The target is the Transcriptional regulator TetR C-terminal Proteobacteria type domain-containing protein from Hyphomicrobiales.

Target sequence: MLTRLGKAFVEFLCQPSGISPLRTVMSIAERMPEVGRSFYEAGPMCGITRLGAHLDAQVEARVLKIEDTEVAAAQALDSCQSTMFKPLLFNAGGAPTEERVAYVVGIAVRTFLAAYQRR

Starting binder sequence: DDFDLLREMLLLIKEYGDISDDEELYEELKKKMLKSSKLKMFLEVYESGDEDDFDDFFENGDFENEEDRFDFPWMIIFVKAIFRFLRRRRKKQ

Predicted complex (target, then binder):
Amino acid sequence: MLTRLGKAFVEFLCQPSGISPLRTVMSIAERMPEVGRSFYEAGPMCGITRLGAHLDAQVEARVLKIEDTEVAAAQALDSCQSTMFKPLLFNAGGAPTEERVAYVVGIAVRTFLAAYQRR
Amino acid sequence: DDFDLLREMLLLIKEYGDISDDEELYEELKKKMLKSSKLKMFLEVYESGDEDDFDDFFENGDFENEEDRFDFPWMIIFVKAIFRFLRRRRKKQ
Repeated sequence: MLTRLGKAFVEFLCQPSGISPLRTVMSIAERMPEVGRSFYEAGPMCGITRLGAHLDAQVEARVLKIEDTEVAAAQALDSCQSTMFKPLLFNAGGAPTEERVAYVVGIAVRTFLAAYQRR
Repeated sequence: DDFDLLREMLLLIKEYGDISDDEELYEELKKKMLKSSKLKMFLEVYESGDEDDFDDFFENGDFENEEDRFDFPWMIIFVKAIFRFLRRRRKKQ
């Protein structure tokens, strides 16, 4: 279920424990792009690939109509984190409440289904 | 804590990553990982030589508590990123 997946993803992503090492990776990436590339492959790319495979199954089942499941997966994950992850990354806000996460993820899933749900 | 150790490992890479002695860097990173039972476990997976064990642990691992469900994915991502970087440097020789 996309809503449950999106909430779990945002809860994981917004854990403050991972943010400080992530900032350090970002500070390194310009000088040593191999570090940035290794992080992207280990985290974000794996998430996109796994969700994309789930979306492929939904297209095969004729539940969804999607031209590019990789892009759709990436955009779904990006939209779930809106207003919550970047403030944490820039140290410009605190962790979101469970209610805030559910609200934003709900909007992201509804937008996604409006674009891709058959009929 | 474990994420402070990961950050220190990344700072070592930032400071010394352009310096050519990969064996020296690896030993310093290993010393930091041995300070934590969780990071020591990931070091053992890396030294076994099978990166696929990380993926299997991430997908099928049993967690001792709810906090580990969120911390372990972050730890795995950072450890995989660090060891992928180290392996790529060895191949360039």

All structures and binding outcomes described here are computational predictions, and none comes from an assay.

## Candidate 1: G17F

Binder G17 lies in a loop and only grazes target M32. Versus the starting design, G17F is predicted to bind worse and is not kept. The variant has no reliably modelled position on the target. The loop may need the flexibility of glycine, or may lack room for a phenyl ring.

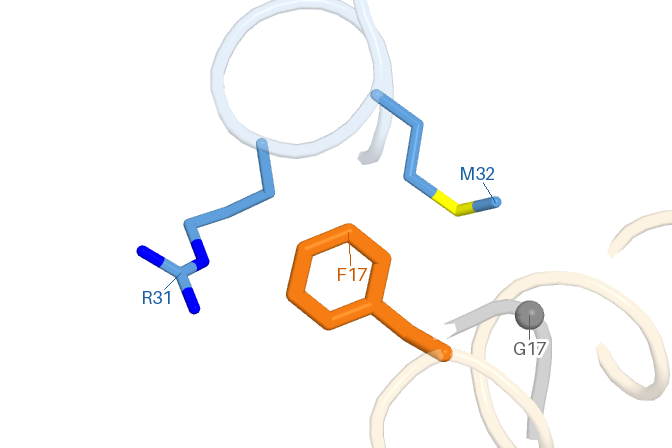
G17F near target R31 and M32, with the old side chain in gray, the new one in orange and target residues in blue. In every panel, a dashed line is a polar contact in that particular model; the text counts only contacts that most of the models share.

## Candidate 2: K92A

Binder K92, at the end of helix 5, makes no consistent contact with the target. The K92A variant is expected to bind about as strongly as the starting design, which is retained. Alanine makes no lasting contact either, so this position appears to lie outside the interface.

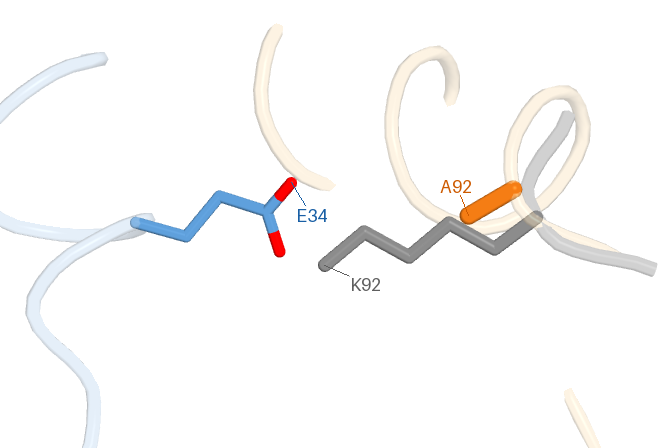
K92A, shown with target E34.

## Candidate 3: E59I

Binder E59, in helix 4, brushes against target R50. With E59I in place, the binder is predicted to hold the target much as before, and the swap is set aside. Isoleucine meets R50 just as lightly. Although glutamate can pair with arginine, this contact is probably too marginal for the charge to matter.

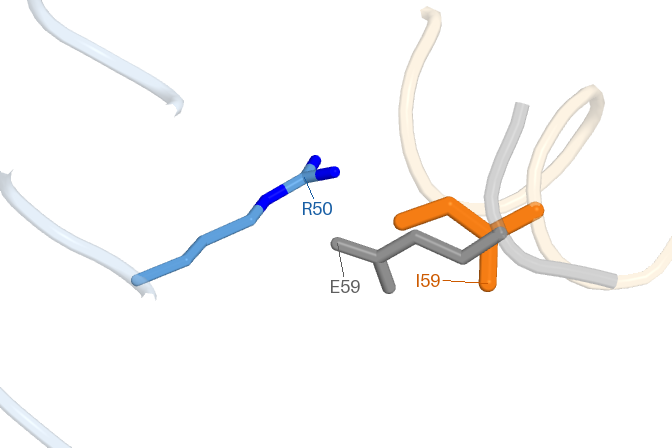
E59I beside target R50.

## Candidate 4: F58Y/A81K

Binder F58, in helix 4, rests against target R50, and binder A81, in helix 5, sits against target S38 and F39. Versus the starting design, F58Y/A81K is predicted to bind far worse and is dropped. Its placement on the target is uncertain. A long, charged lysine plausibly cannot fit where alanine lay against the target helix, although the tyrosine's new hydroxyl could also contribute.

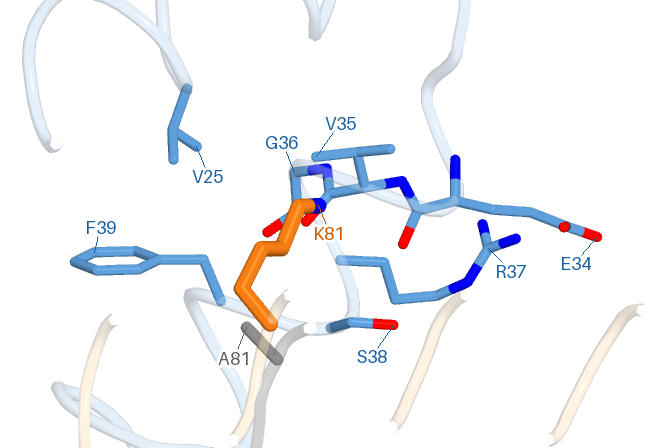
A81K with target V25 and E34 through F39, the variant superimposed on the earlier design's pose.

## Candidate 5: F85D

Binder F85, in helix 5, lies against target E34 and V35. The F85D variant is expected to bind far less strongly than the starting design and is discarded. No dependable complex emerges. Aspartate removes the nonpolar cover over V35 and brings a negative charge toward E34, and both changes are likely to be unfavorable.

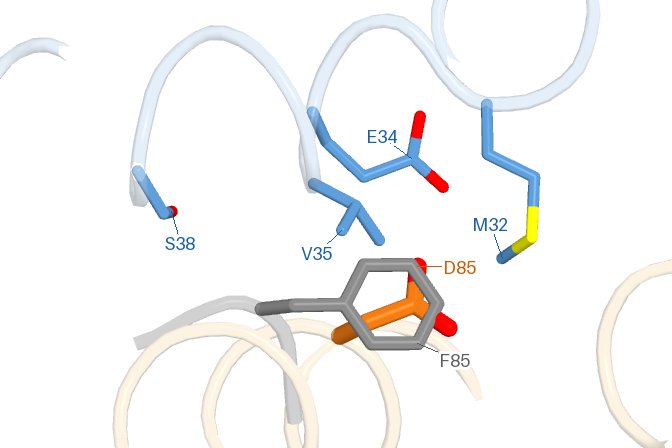
F85D among target M32, E34, V35 and S38.

## Candidate 6: F70P/R89Q

Both positions are in binder helix 5, where F70 contacts target E11, F12 and Q15, and R89 only skims target E34. With F70P/R89Q in place, the binder is predicted to hold the target more loosely, so the starting design stands. The binding geometry cannot be modelled with confidence. Replacing a broad aromatic ring with proline seems the likelier cause, but the loss of a positive charge near E34 cannot be excluded.

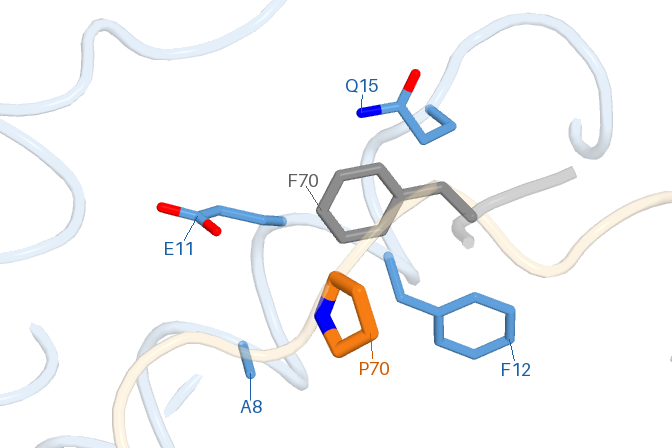
F70P with target A8, E11, F12 and Q15, the variant superimposed on the earlier design's pose.

## Candidate 7: P73M

Binder P73, in helix 5, touches target F12. Versus the starting design, P73M is predicted to bind better, and it becomes the best design so far. Methionine touches the same residue, so the contacts alone do not explain the gain. Its flexible, nonpolar side chain may fit the F12 ring more closely, and removing proline restores a backbone NH that could steady the helix.

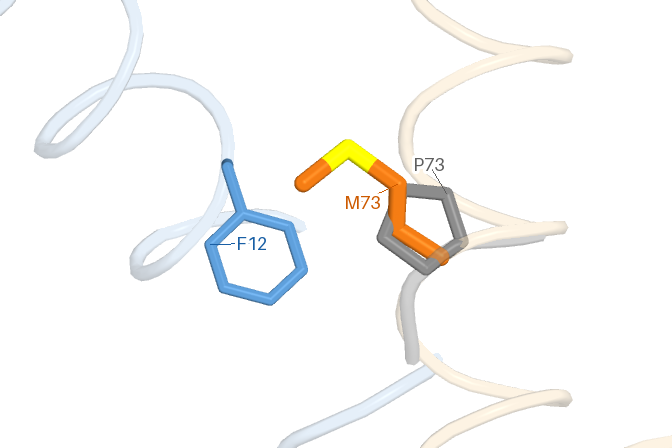
P73M against target F12.

## Candidate 8: F78D/R88D

In binder helix 5, F78 fills a largely nonpolar patch formed by target G18, P21, L22, V25 and F39. Binder R88, further along, hydrogen-bonds to target S38 and forms a salt bridge with E41, while lying near the like-charged R37. The F78D/R88D variant is expected to bind far less strongly than the best design so far and is dropped.

The variant finds no well-defined position on the target. One aspartate would bury a charge among nonpolar groups, and the other would turn attraction to target E41 into repulsion. Either could account for the loss.

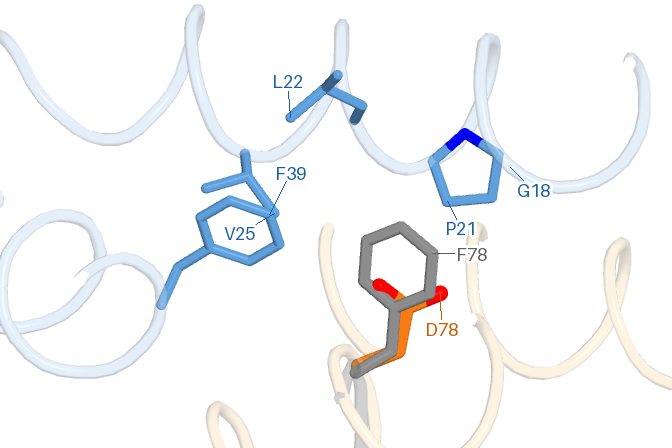
F78D with target G18, P21, L22, V25 and F39, the variant superimposed on the earlier design's pose.

## Candidate 9: I13P/D71E

Binder I13, in helix 1, leans on target M32, and binder D71, in helix 5, hydrogen-bonds to target S17. With I13P/D71E in place, the binder is predicted to hold the target far more loosely, and neither swap is kept. The modelled arrangement is unreliable. Proline may distort helix 1, and the longer glutamate may overshoot S17, but their effects cannot be separated.

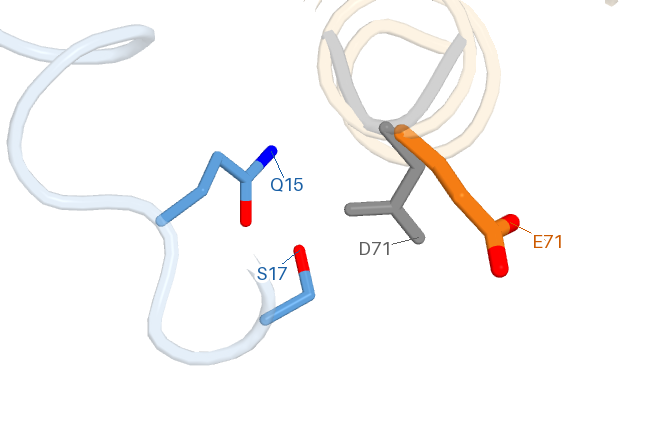
D71E with target Q15 and S17, the variant superimposed on the earlier design's pose.

## Candidate 10: R7Q/I77F

Binder R7, in helix 1, hydrogen-bonds to target S20, and binder I77, in helix 5, contacts target F12, F39, A42 and G43. Versus the best design so far, R7Q/I77F is predicted to bind better, and both swaps are carried forward alongside P73M.

Q7 hydrogen-bonds to target T24 instead, while F77 keeps F39, A42 and G43 but leaves F12. Elsewhere, binder L10 and I82 now reach target F39, and binder W74 reaches target L22. These changes suggest a snugger nonpolar core, although neither swap can be credited alone.

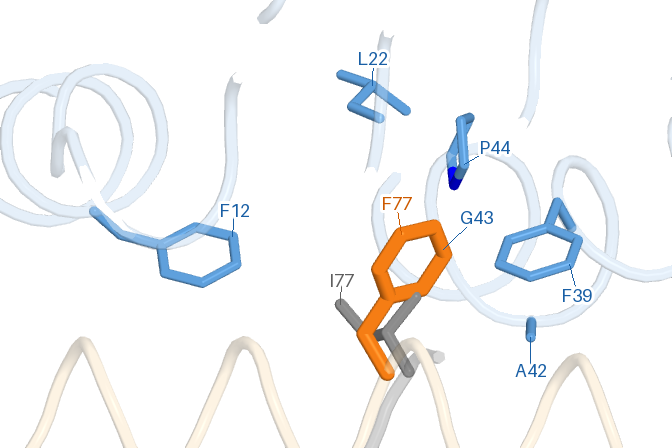
I77F among target F12, L22, F39, A42, G43 and P44.

## Candidate 11: A81G

Binder A81, in helix 5, now rests against target F39. The A81G variant is expected to bind more strongly and becomes the best design so far. Glycine only lightly touches target S38, F39 and A42, but binder F77 gains contact with target L22, and binder R84 with target S38.

Glycine usually destabilizes a helix, yet here removing the methyl group may let the binder settle closer to the target. Limited room at this position would also fit the poor prediction for the pair containing A81K.

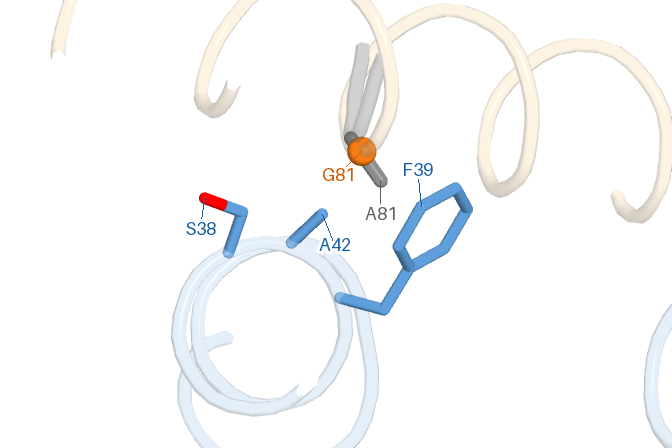
A81G facing target S38, F39 and A42.

## Candidate 12: E67S

Binder E67, in helix 5, has a backbone hydrogen bond with Q15 in a target loop. With E67S in place, the binder is predicted to hold the target about as before, and the swap is not retained. Serine keeps the backbone bond and adds a side-chain hydrogen bond to Q15. The new bond may do little more than replace one with water.

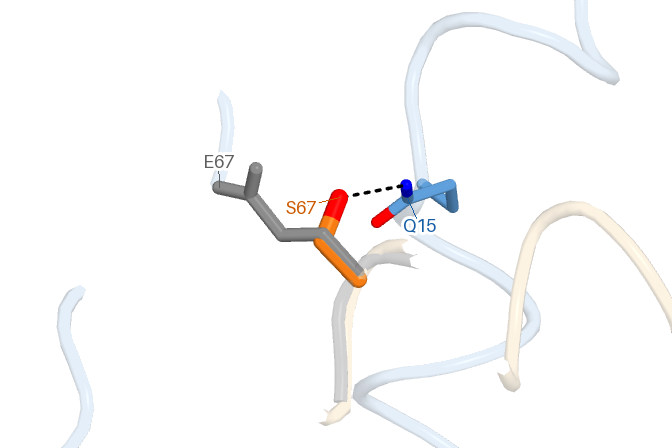
E67S beside target Q15.

## Candidate 13: D18Q

Binder D18, in the loop after helix 1, forms a salt bridge with target R31 and touches target M32. Versus the best design so far, D18Q is predicted to bind about equally well and is set aside.

Glutamine keeps the M32 contact, but the salt bridge disappears, as does the backbone hydrogen bond between binder K14 and target R31. Meanwhile, binder Q7 bonds to target S20, binder L10 meets target I28, and binder F85 meets target M32. These gains may offset the losses, or the R31 bonds may contribute little.

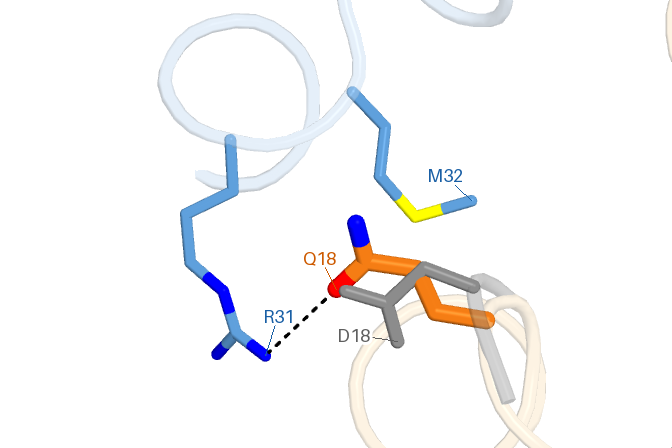
D18Q near target R31 and M32.

## Candidate 14: F70Y/R84K

In binder helix 5, F70 lies against target E11, F12 and Q15, while R84 contacts target S38, E41 and A42 and forms a salt bridge with E41. The F70Y/R84K variant is expected to bind about as strongly as the best design so far and is not kept.

Y70 preserves the ring contacts and adds a hydrogen bond to target E11. K84 keeps the same neighbors without the salt bridge, and binder K14 loses its hydrogen bond to target S27. The swaps could each be neutral or could cancel.

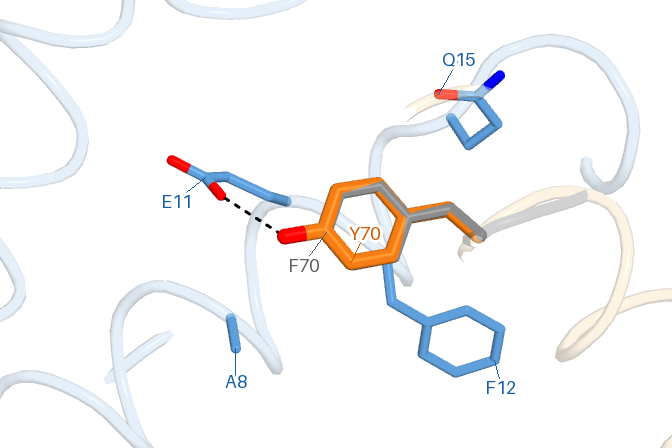
F70Y with target A8, E11, F12 and Q15.

## Candidate 15: F70Q

Here binder F70, whose ring covers target E11, F12 and Q15, is changed alone. With F70Q in place, the binder is predicted to hold the target far more loosely, and phenylalanine stays.

Glutamine makes no stable contact with the target. Although binder F85 gains target M32, binder D18 loses it, binder F77 leaves target L22, and binder R84 loses its salt bridge with target E41. An aromatic ring at position 70 thus appears to help seat the whole binder, consistent with the earlier results for the variants containing tyrosine and proline.

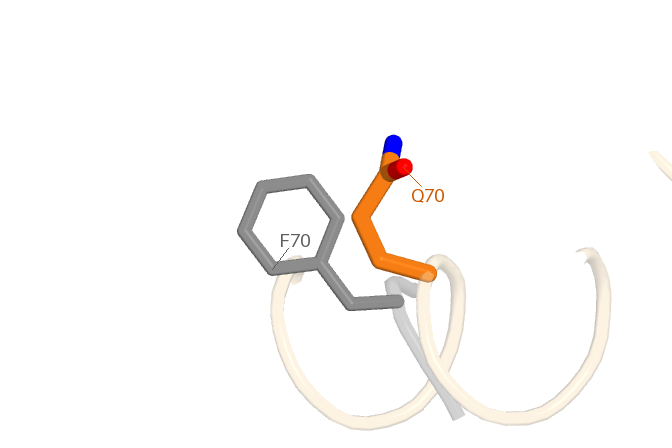
F70Q with the old binder superimposed on the new pose, where no target residue is near enough to be drawn.

## Candidate 16: R84K

Binder R84, which lies along target S38, E41 and A42 and pairs with the charge of E41, is now changed alone. Versus the best design so far, R84K is predicted to bind about equally well, and arginine is retained. Lysine again keeps the packing without the salt bridge. That bridge therefore seems dispensable, at least while a long, positive side chain remains.

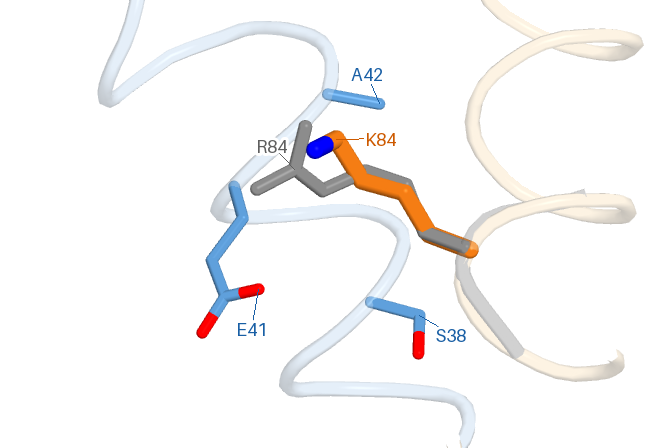
R84K alongside target S38, E41 and A42.

## Candidate 17: E67S/F70Y

In binder helix 5, E67 has its backbone hydrogen bond with target Q15, and F70 contacts target E11, F12 and Q15. The E67S/F70Y variant is expected to bind about as strongly as the best design so far and is not carried forward. The existing contacts persist, while S67 adds a hydrogen bond to Q15 and Y70 adds one to E11. Even together, these bonds appear to offer little, perhaps because their partners are already well solvated.

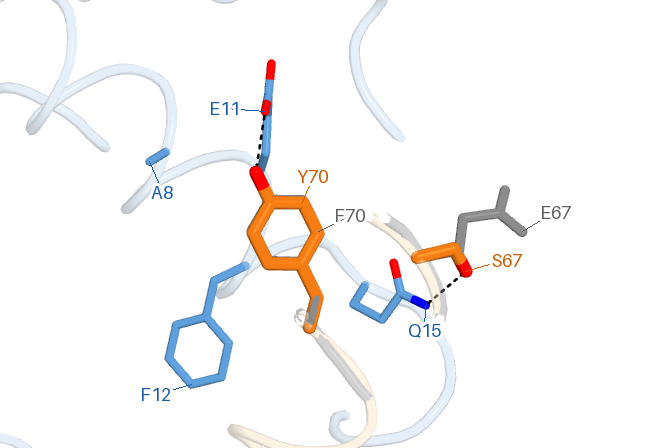
E67S/F70Y with target A8, E11, F12 and Q15.

## The final design and the target's preferences

The best design overall is candidate 11, which carries R7Q/P73M/I77F/A81G. It is predicted to bind far better than the starting design, and its interface is modelled with confidence.

Final binder sequence: DDFDLLQEMLLLIKEYGDISDDEELYEELKKKMLKSSKLKMFLEVYESGDEDDFDDFFENGDFENEEDRFDFMWMIFFVKGIFRFLRRRRKKQ

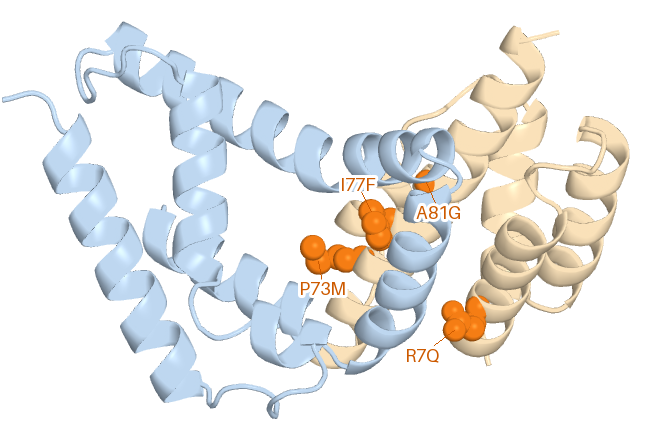
The final complex, with the target in pale blue, the binder in pale orange and the side chains that differ from the start as orange spheres.

The predictions favor a binder that lays large nonpolar side chains from helix 5 across the target's helices. Binder position 70 prefers an aromatic ring, phenylalanine or tyrosine, against target E11, F12 and Q15, and methionine is favored over proline at 73, beside target F12. Binder W74, F77 and F78 cover the surface around target L13, G18, P21, L22 and F39, assisted by binder I82 and by L10 from helix 1. Of these, W74, I82 and L10 were never varied, and positions 77 and 78 changed only in pairs. Glycine is favored at binder position 81, facing target S38 and F39, and phenylalanine over aspartate at 85, against target E34 and V35.

Polar contacts surround this core: binder Q7 with target T24, D71 with target Q15 and S17, and R88 with target S38 and E41. Those three binder positions were also tested only in paired swaps. Extra hydrogen bonds to target E11 or Q15 bring no predicted gain, and the salt bridge from either binder D18 or R84 can be lost at little predicted cost.

The predictions argue against glutamine at binder position 70, aspartate at 85 and phenylalanine in place of loop G17. With less certainty, because the swaps came in pairs, they also disfavor acidic residues at binder positions 78 and 88, a long side chain at 81, and proline at 13 or 70.